Interviewer: The target is Prp, a ribosomal processing cysteine protease from Bacillota, and the binder is a nanobody, numbered sequentially along its chain.

Target: MTRVTIFRQKGRIAGFSADGHTGFAEEGEDIVCSAVSAVTQTAVLGITEVLELPAAVEFDEARLYCMLEKGIAEAAWQKAELILETMAVGLRSIADSYGDYIKIIEREV

Starting nanobody: EVQLVESGGGLVQAGGSLRLSCVASGIDIEGLPLAWYRQPPGNERDWVATIGAKAIHEADSVKGRFTVSRDNAKNTLYLQMNSLEPEDTATYYCWDRRRNIWGQGTLVTVSS

In silico complex, binder last:
């Protein structure tokens, strides 16, 4: 099961953690893991490469973590927020189709 | 091998100015997204400023006081720090995000 935690600060999306599956997986789990990886990595690239904004990013074979840095100006934060909310909508669309293979949790941080 | 080396730290009085340098070797910094971070004593590392190919971003806490720039001919990233406050006391690091390479840091101490 692929697990995504959406981090919010006073209701505003600020980051996420995506925990994939390692080792053996069913075909549905592989498809979902790949889809989630594509959507989440694209969001990170949008923030870091397109907006050139600072984020704490941790990546290993089973996990992608991304959190916007403190002190980003409001106008830039709004652009990063748009990217992250778009990602969240995409992930919920995947969950609508593959609900047995993905769990999305929201957490205030 | 890619290396980043910070310099220019020291002791300065509140209200003073200091210019930090980060000299890169093994890479060409032109267009490369680079950043300044700082770690106050006993605290976590905080983002200060980022300079990319198209954009410059500065933390709210330093906006208007600090300016990030680069000199491609010298392969060097700069942080000009003006109107320094005791709260700016920290070890300052430069960072290459794409390679996840940090410098060793340069200490800035701002006395009141």
């Amino acid at each position: 099961m692929t697990r995504v935690t959406i981090f919010r600060q006073k209701g505003r999306i600020a980051g996420f953690s995506a925990d994939g599956h390692t080792g053996f997986a069913e075909e549905g789990e592989d498809i979902v893991c790949s889809a989630v990886s594509a959507v989440t990595q694209t969001a990170v690239l949008g923030i870091t490469e397109v907006l050139e904004l600072p984020a704490a990013v941790e990546f290993d074979e089973a996990r992608l973590y991304c959190m916007l840095e403190k002190g980003i100006a409001e106008a830039a934060w709004q652009k990063a927020e748009l990217i992250l909310e778009t990602m969240a909508v995409g992930l919920r669309s995947i969950a609508d189709s593959y609900g047995d293979y993905i769990k999305i949790i929201e957490r205030e941080v | 091998e890619v290396q980043l080396v910070e310099s220019g730290g020291g002791l300065v009085q509140a209200g003073g100015s200091l210019r930090l340098s980060c000299v890169a070797s093994g890479i060409d910094i032109e267009g490369l997204p680079l950043a300044w971070y700082r770690q106050p004593p006993g605290n976590e590392r905080d983002w200060v400023a980022t300079i990319g190919a198209k954009a410059i971003h500065e933390a709210d806490s330093v906006k208007g006081r600090f300016t990030v720039s680069r000199d491609n001919a010298k392969n060097t990233l700069y942080l000009q720090m003006n109107s320094l406050e005791p709260e700016d006391t920290a070890t300052y690091y430069c960072w290459d995000r794409r390679r996840n390479i940090w410098g060793q840091g340069t200490l800035v101490t701002v006395s009141s």

Where is the site?

Designer: It spans the target's helical stretch Thr48 to Leu51, the following loop Glu52 to Pro54, and another loop around Glu69 to Ile72. All structures and binding effects here are computed, not measured.

Interviewer: The first step is Arg97Lys in CDR3. The arginine packs against the target's Thr48, hydrogen-bonds to its backbone and forms a salt bridge with Glu49. Is this worth pursuing?

Designer: No, it is predicted to bind worse. Lysine keeps only the packing, so charge alone apparently cannot replace arginine's broad hydrogen-bonding group.

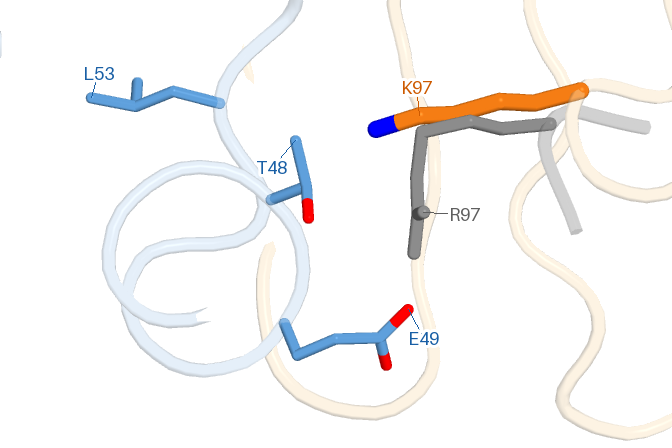
Arg97Lys near target Thr48, Glu49 and Leu53, with the old side chain gray, the new one orange and target residues blue. Throughout, dashed lines are the polar contacts of just the one model drawn; the description keeps to bonds found in a majority of the models.

Interviewer: In CDR2, His57 hydrogen-bonds to the target's Leu51 backbone and rests against Leu53. Does His57Gln bind more tightly?

Designer: No, far less tightly in the prediction, with no reliable placement on the target. A flexible amide may be a poor substitute for the ring.

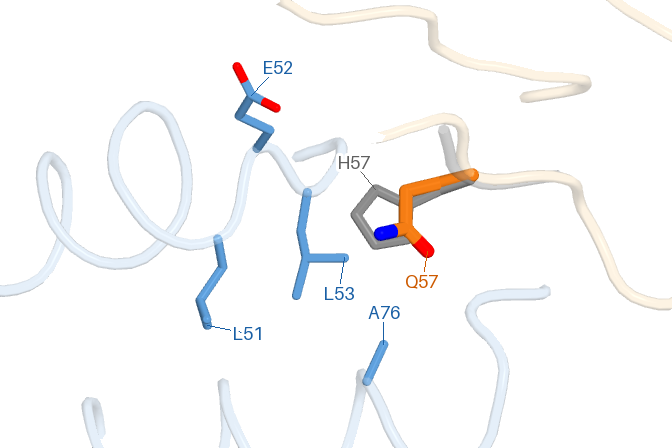
His57Gln near target Leu51, Glu52 and Leu53.

Interviewer: Evaluate Thr50Phe in CDR2, where threonine only grazes the target's Glu52 and Pro54.

Designer: Predicted affinity is about the same. Phenylalanine packs against both, and the binder's His57 and Arg97 gain hydrogen bonds to the target backbone. But Lys54 loses its bond to target Val50 and Arg97 its salt bridge, perhaps cancelling the gains.

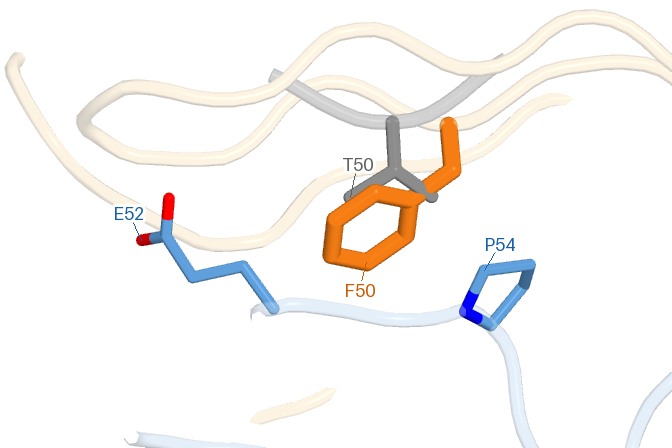
Thr50Phe near target Glu52 and Pro54.

Interviewer: Is Arg97Ser worthwhile, replacing the arginine that meets target Thr48 and Glu49?

Designer: No, modelled binding is worse. Serine makes no lasting contact, probably because it is too short.

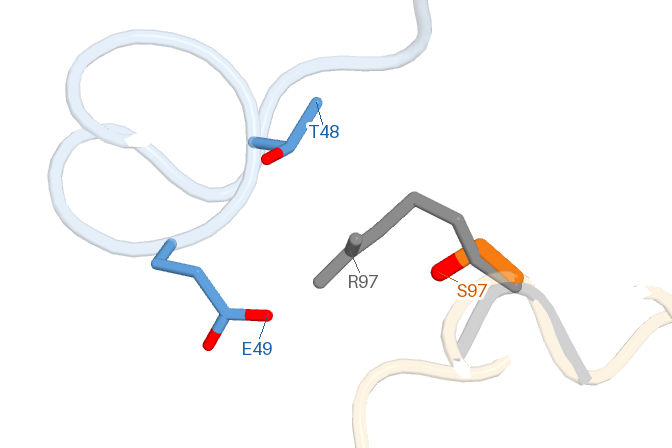
Arg97Ser near target Thr48 and Glu49.

Interviewer: Does His57Asn, at the contact with target Leu51 and Leu53, tighten binding?

Designer: No, it is expected to loosen it. Asparagine bonds to the target's Glu52 backbone instead and leaves Leu53. With both amides faring worse, the ring's packing probably matters.

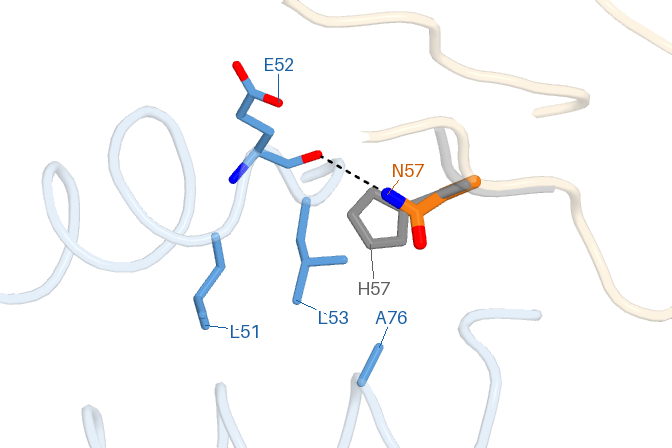
His57Asn near target Leu51, Glu52 and Leu53.

Interviewer: Evaluate Gly52Leu, Arg97Lys and Arg98Lys together. The CDR2 glycine brushes target Glu52, and both arginines pair with Glu49.

Designer: Computed affinity falls sharply, and no convincing complex emerges. Arg97Lys is unfavorable alone, but the others' shares cannot be separated.

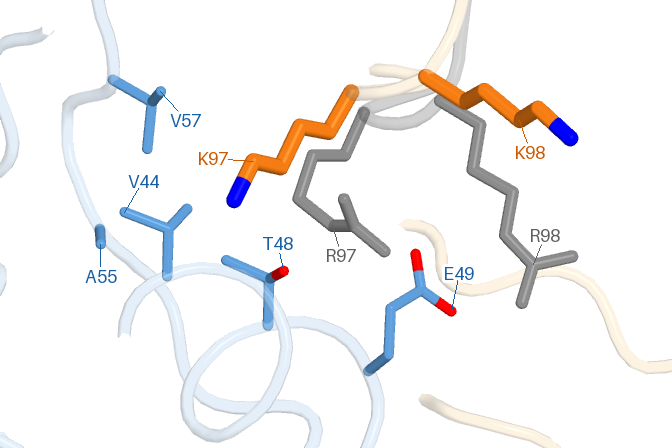
Arg97Lys and Arg98Lys, overlaid on the earlier design's pose, near target Thr48 and Glu49.

Interviewer: The binder's Ala55, in CDR2, bonds to target Glu52 through its backbone. Is Ala55Arg worth pursuing?

Designer: Not for binding, which is predicted to be essentially unchanged. Arginine keeps that bond, packs against target Leu51 and Glu52 and bonds to the Val50 backbone. Neighboring Lys54 gives up its own Val50 bond and Glu52 packing, so this looks like a handover.

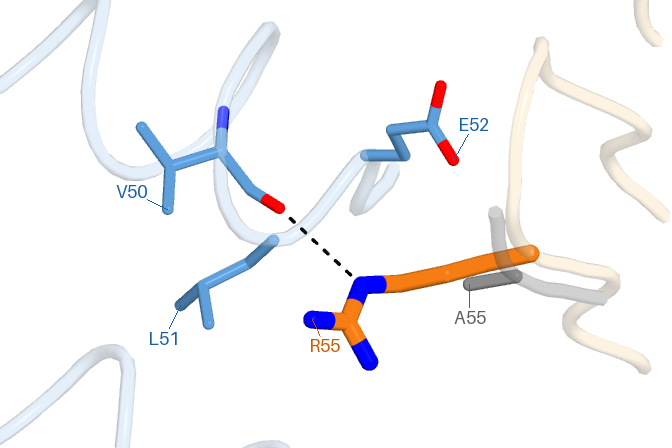
Ala55Arg near target Val50, Leu51 and Glu52.

Interviewer: Do Gly52Thr, Arg97His and Arg98Lys, replacing residues that face target Glu52, Thr48 and Glu49, give a tighter binder?

Designer: No, a far weaker one by prediction, with no dependable pose. Losing arginine's reach may contribute, but no replacement is isolated.

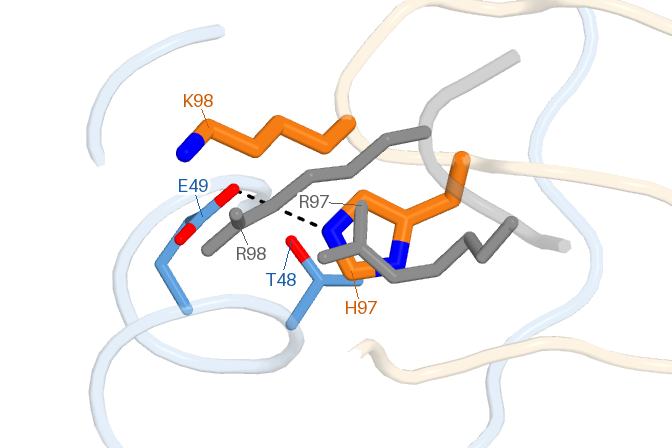
Arg97His and Arg98Lys near target Thr48 and Glu49.

Interviewer: Evaluate Gly52Lys, Ala59Ser and Arg98Pro. The old residues skim target Glu52, skim Gly71 and pair with Glu49, respectively.

Designer: Modelled affinity drops steeply, and the binder's position becomes uncertain. Lysine might crowd the interface, or proline might distort CDR3.

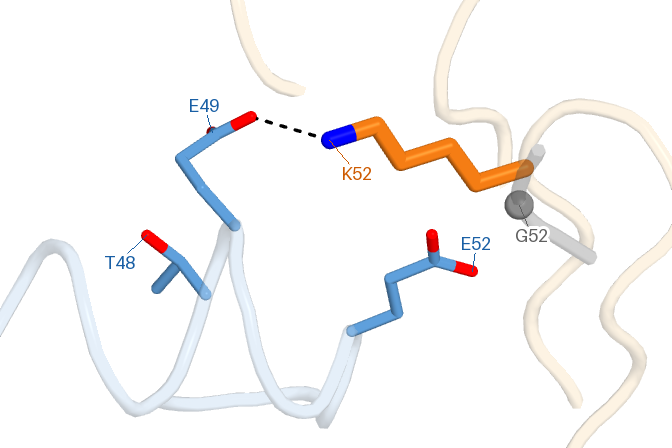
Gly52Lys near target Thr48, Glu49 and Glu52.

Interviewer: What about Lys54Phe, Ala55Ser and Arg98Gly? Lys54 bonds to the target's Val50 backbone and lies against Glu52, both CDR2 residues make backbone bonds to Glu52, and Arg98 pairs with Glu49.

Designer: That is predicted to bind far worse, without a trustworthy pose. Removing positive charges beside an acidic patch is a plausible cause.

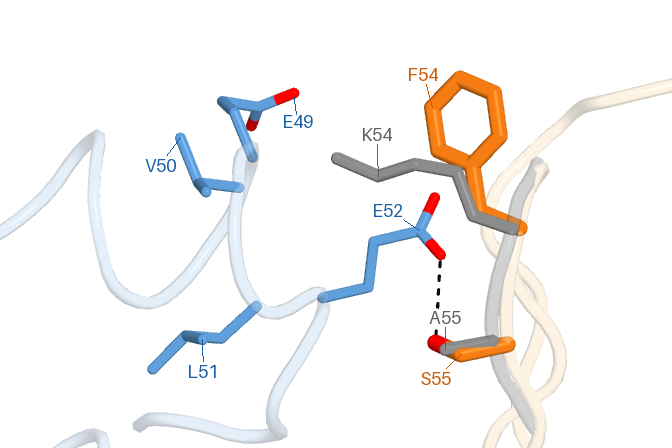
Lys54Phe and Ala55Ser near target Glu49, Val50, Leu51 and Glu52.

Interviewer: Does Arg98Leu alone, at the salt bridge to target Glu49, bind more tightly?

Designer: No, less tightly in the model. Leucine hardly reaches Glu49, and a hydrophobic group may be poorly suited beside that charge.

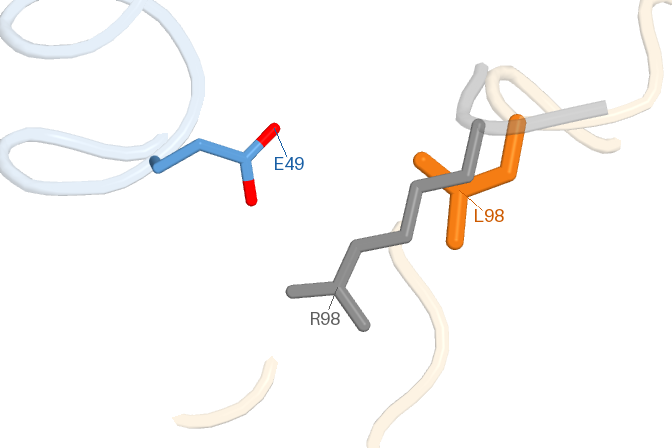
Arg98Leu near target Glu49.

Interviewer: Evaluate Glu58Leu in CDR2, where glutamate just grazes target Gly71.

Designer: There is no discernible effect on predicted affinity. Leucine is equally peripheral, so the starting sequence remains the working design.

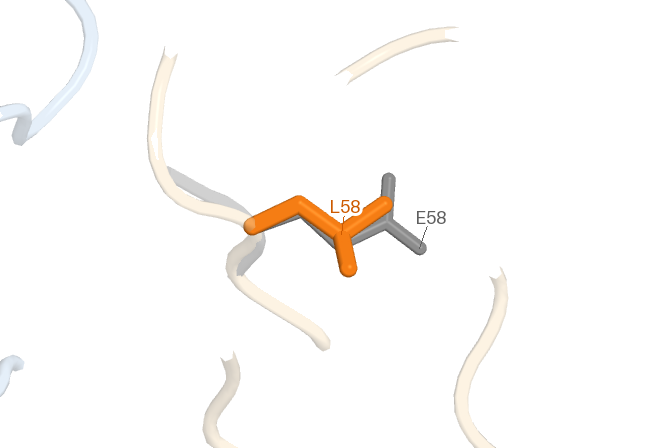
Glu58Leu, with no target residue close enough to draw.

Interviewer: Is Thr50Leu worth pursuing, at that light contact with target Glu52 and Pro54?

Designer: Yes, it is predicted to bind better and becomes the working design. Leucine packs against both. The binder's His57 gains a bond to the Glu52 backbone, and Arg97 trades its salt bridge for a bond to the Leu53 backbone. Phenylalanine does this too, but leucine spares Lys54's bond to target Val50, perhaps because it fits more easily.

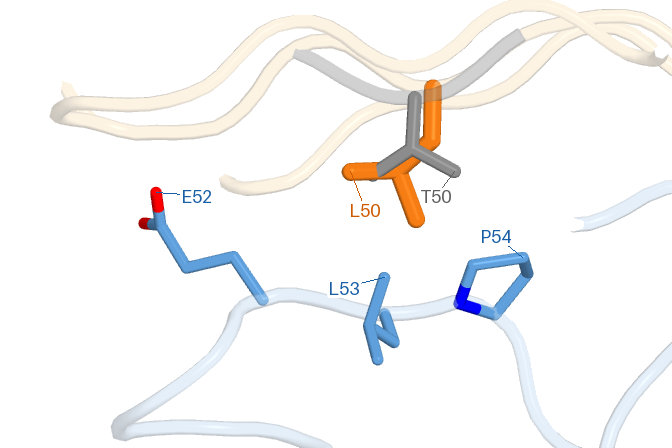
Thr50Leu near target Glu52, Leu53 and Pro54.

Interviewer: Now Pro33His, Lys54Arg and Ala55Asn. Pro33, in CDR1, has no stable contact, Lys54 engages target Val50 and Glu52, and Ala55 makes its backbone bond to Glu52. Is binding tighter?

Designer: Yes, far tighter by prediction, and all three enter the working design. His33 bonds to the target's Thr48 backbone and to Glu52, packing against Glu49 and Glu52. Arg54 keeps lysine's contacts, adding a bond to the Glu49 backbone and a salt bridge with Glu52. Asn55 adds a hydrogen bond to Glu52, while Leu50 stops packing there. Surrounding that glutamate with polar partners probably helps, though no single replacement can take the credit.

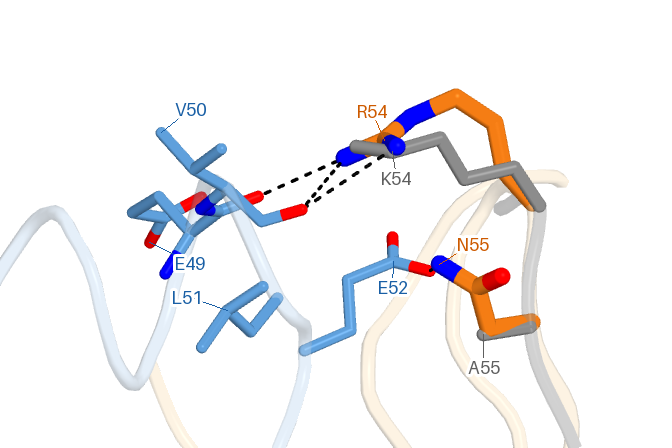
Lys54Arg and Ala55Asn near target Glu49, Val50, Leu51 and Glu52.

Interviewer: Evaluate Gly52Phe alone, where the binder's glycine brushes target Glu52.

Designer: Computed affinity decreases greatly, and no credible pose remains. There may be no room for a side chain, or CDR2 may need glycine's backbone flexibility.

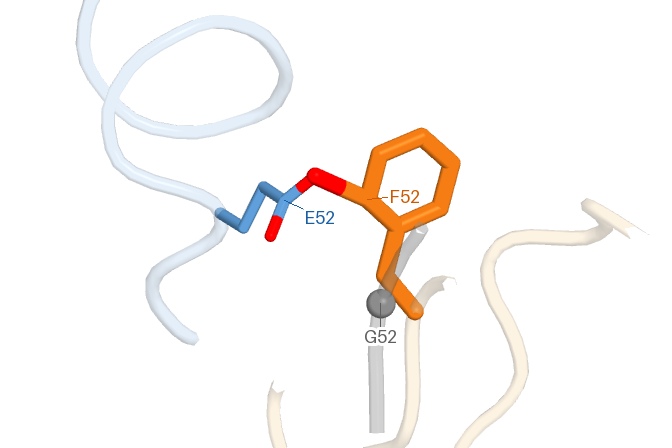
Gly52Phe near target Glu52.

Interviewer: Is Arg98Ser worthwhile, replacing the arginine paired with target Glu49?

Designer: Not for binding, which is predicted to stay about level. Serine has no persistent contact, so the salt bridge seems dispensable here. Leucine's earlier penalty could reflect its hydrophobicity or the different background.

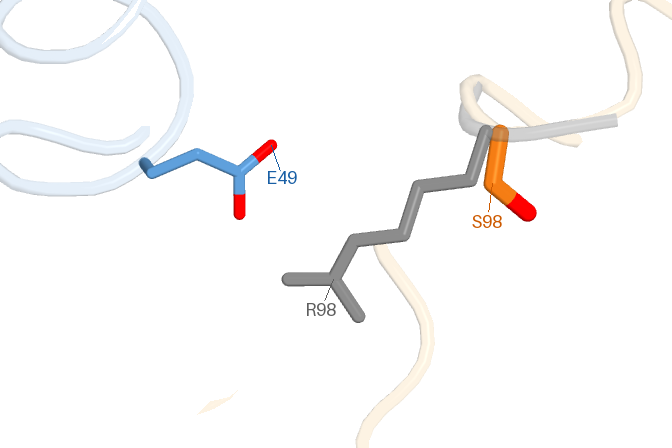
Arg98Ser near target Glu49.

Interviewer: Asn55 bonds to target Glu52 through both backbone and side chain. Does Asn55Lys bind more tightly?

Designer: No, about as tightly in the model. Lysine keeps the backbone bond and substitutes packing for the other, suggesting a tolerant position. Asn55 stays.

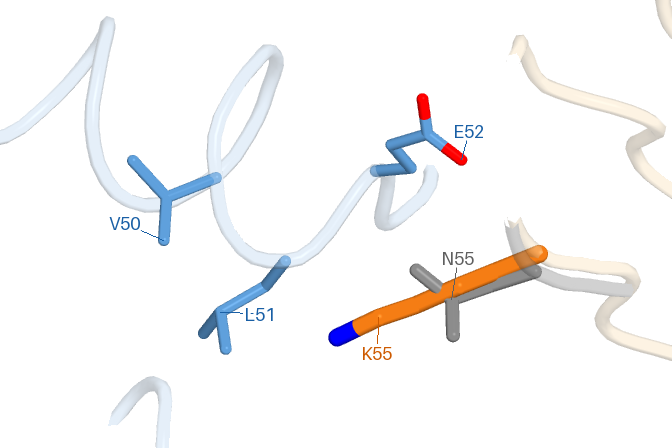
Asn55Lys near target Val50, Leu51 and Glu52.

Interviewer: Evaluate Gly52Gln, Ala59Gly and Arg97Glu. The first two residues lightly touch target Glu52 and Gly71, while Arg97 packs against Thr48 and bonds to the Thr48 and Leu53 backbones.

Designer: Predicted affinity falls heavily, with no settled pose. Glutamate cannot donate those bonds and brings negative charge to an acidic surface, though losing the glycine could also be responsible.

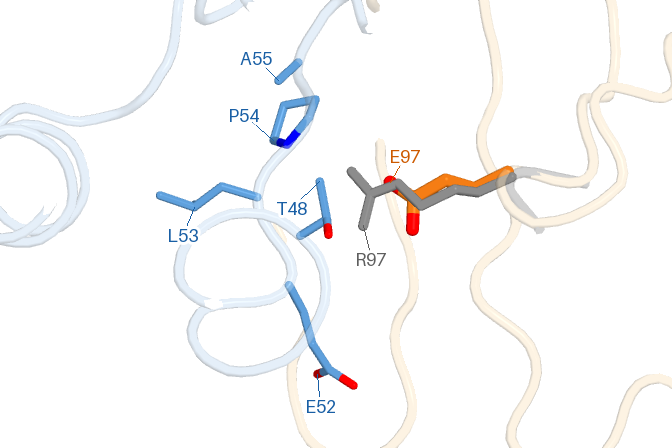
Arg97Glu, overlaid on the earlier design's pose, near target Thr48, Glu52 and Leu53.

Interviewer: Which design is best overall?

Designer: The one carrying Pro33His, Thr50Leu, Lys54Arg and Ala55Asn. It is predicted to bind far better than the start, with a confidently modelled interface.

Final nanobody: EVQLVESGGGLVQAGGSLRLSCVASGIDIEGLHLAWYRQPPGNERDWVALIGARNIHEADSVKGRFTVSRDNAKNTLYLQMNSLEPEDTATYYCWDRRRNIWGQGTLVTVSS

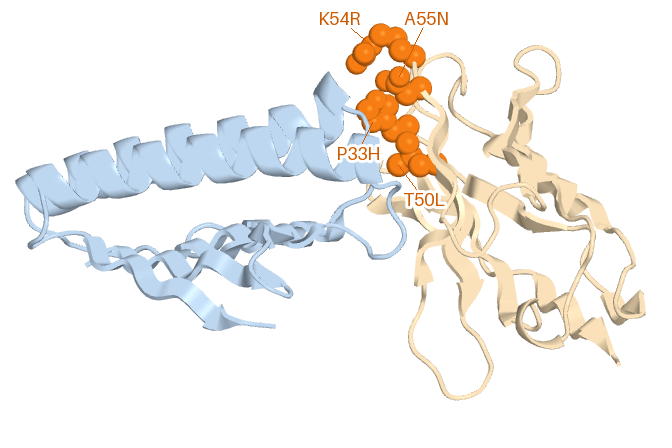
The final complex, with the target pale blue, the binder pale orange and side chains that differ from the start as orange spheres.

Interviewer: What does this target want from a binder?

Designer: The predictions favor hydrogen-bond donors for its Glu52 and the exposed backbone from Thr48 to Leu53. On the binder, that means arginine at 97, histidine at 57, and His33, Arg54 and Asn55 as a group. Leucine at 50 supplies moderate hydrophobic bulk against target Pro54. The framework's Tyr37, Asp46, Trp47 and Asp60 contact the target's Glu69 to Ile72 loop, although no step tests them.

Binder positions 55 and 58 look tolerant, and 98 accepts serine in the improved design. The predictions argue against amides at 57, leucine at 98 and replacing Arg97. They also favor keeping Gly52, since every variant without it fares far worse, although only phenylalanine is tried there alone.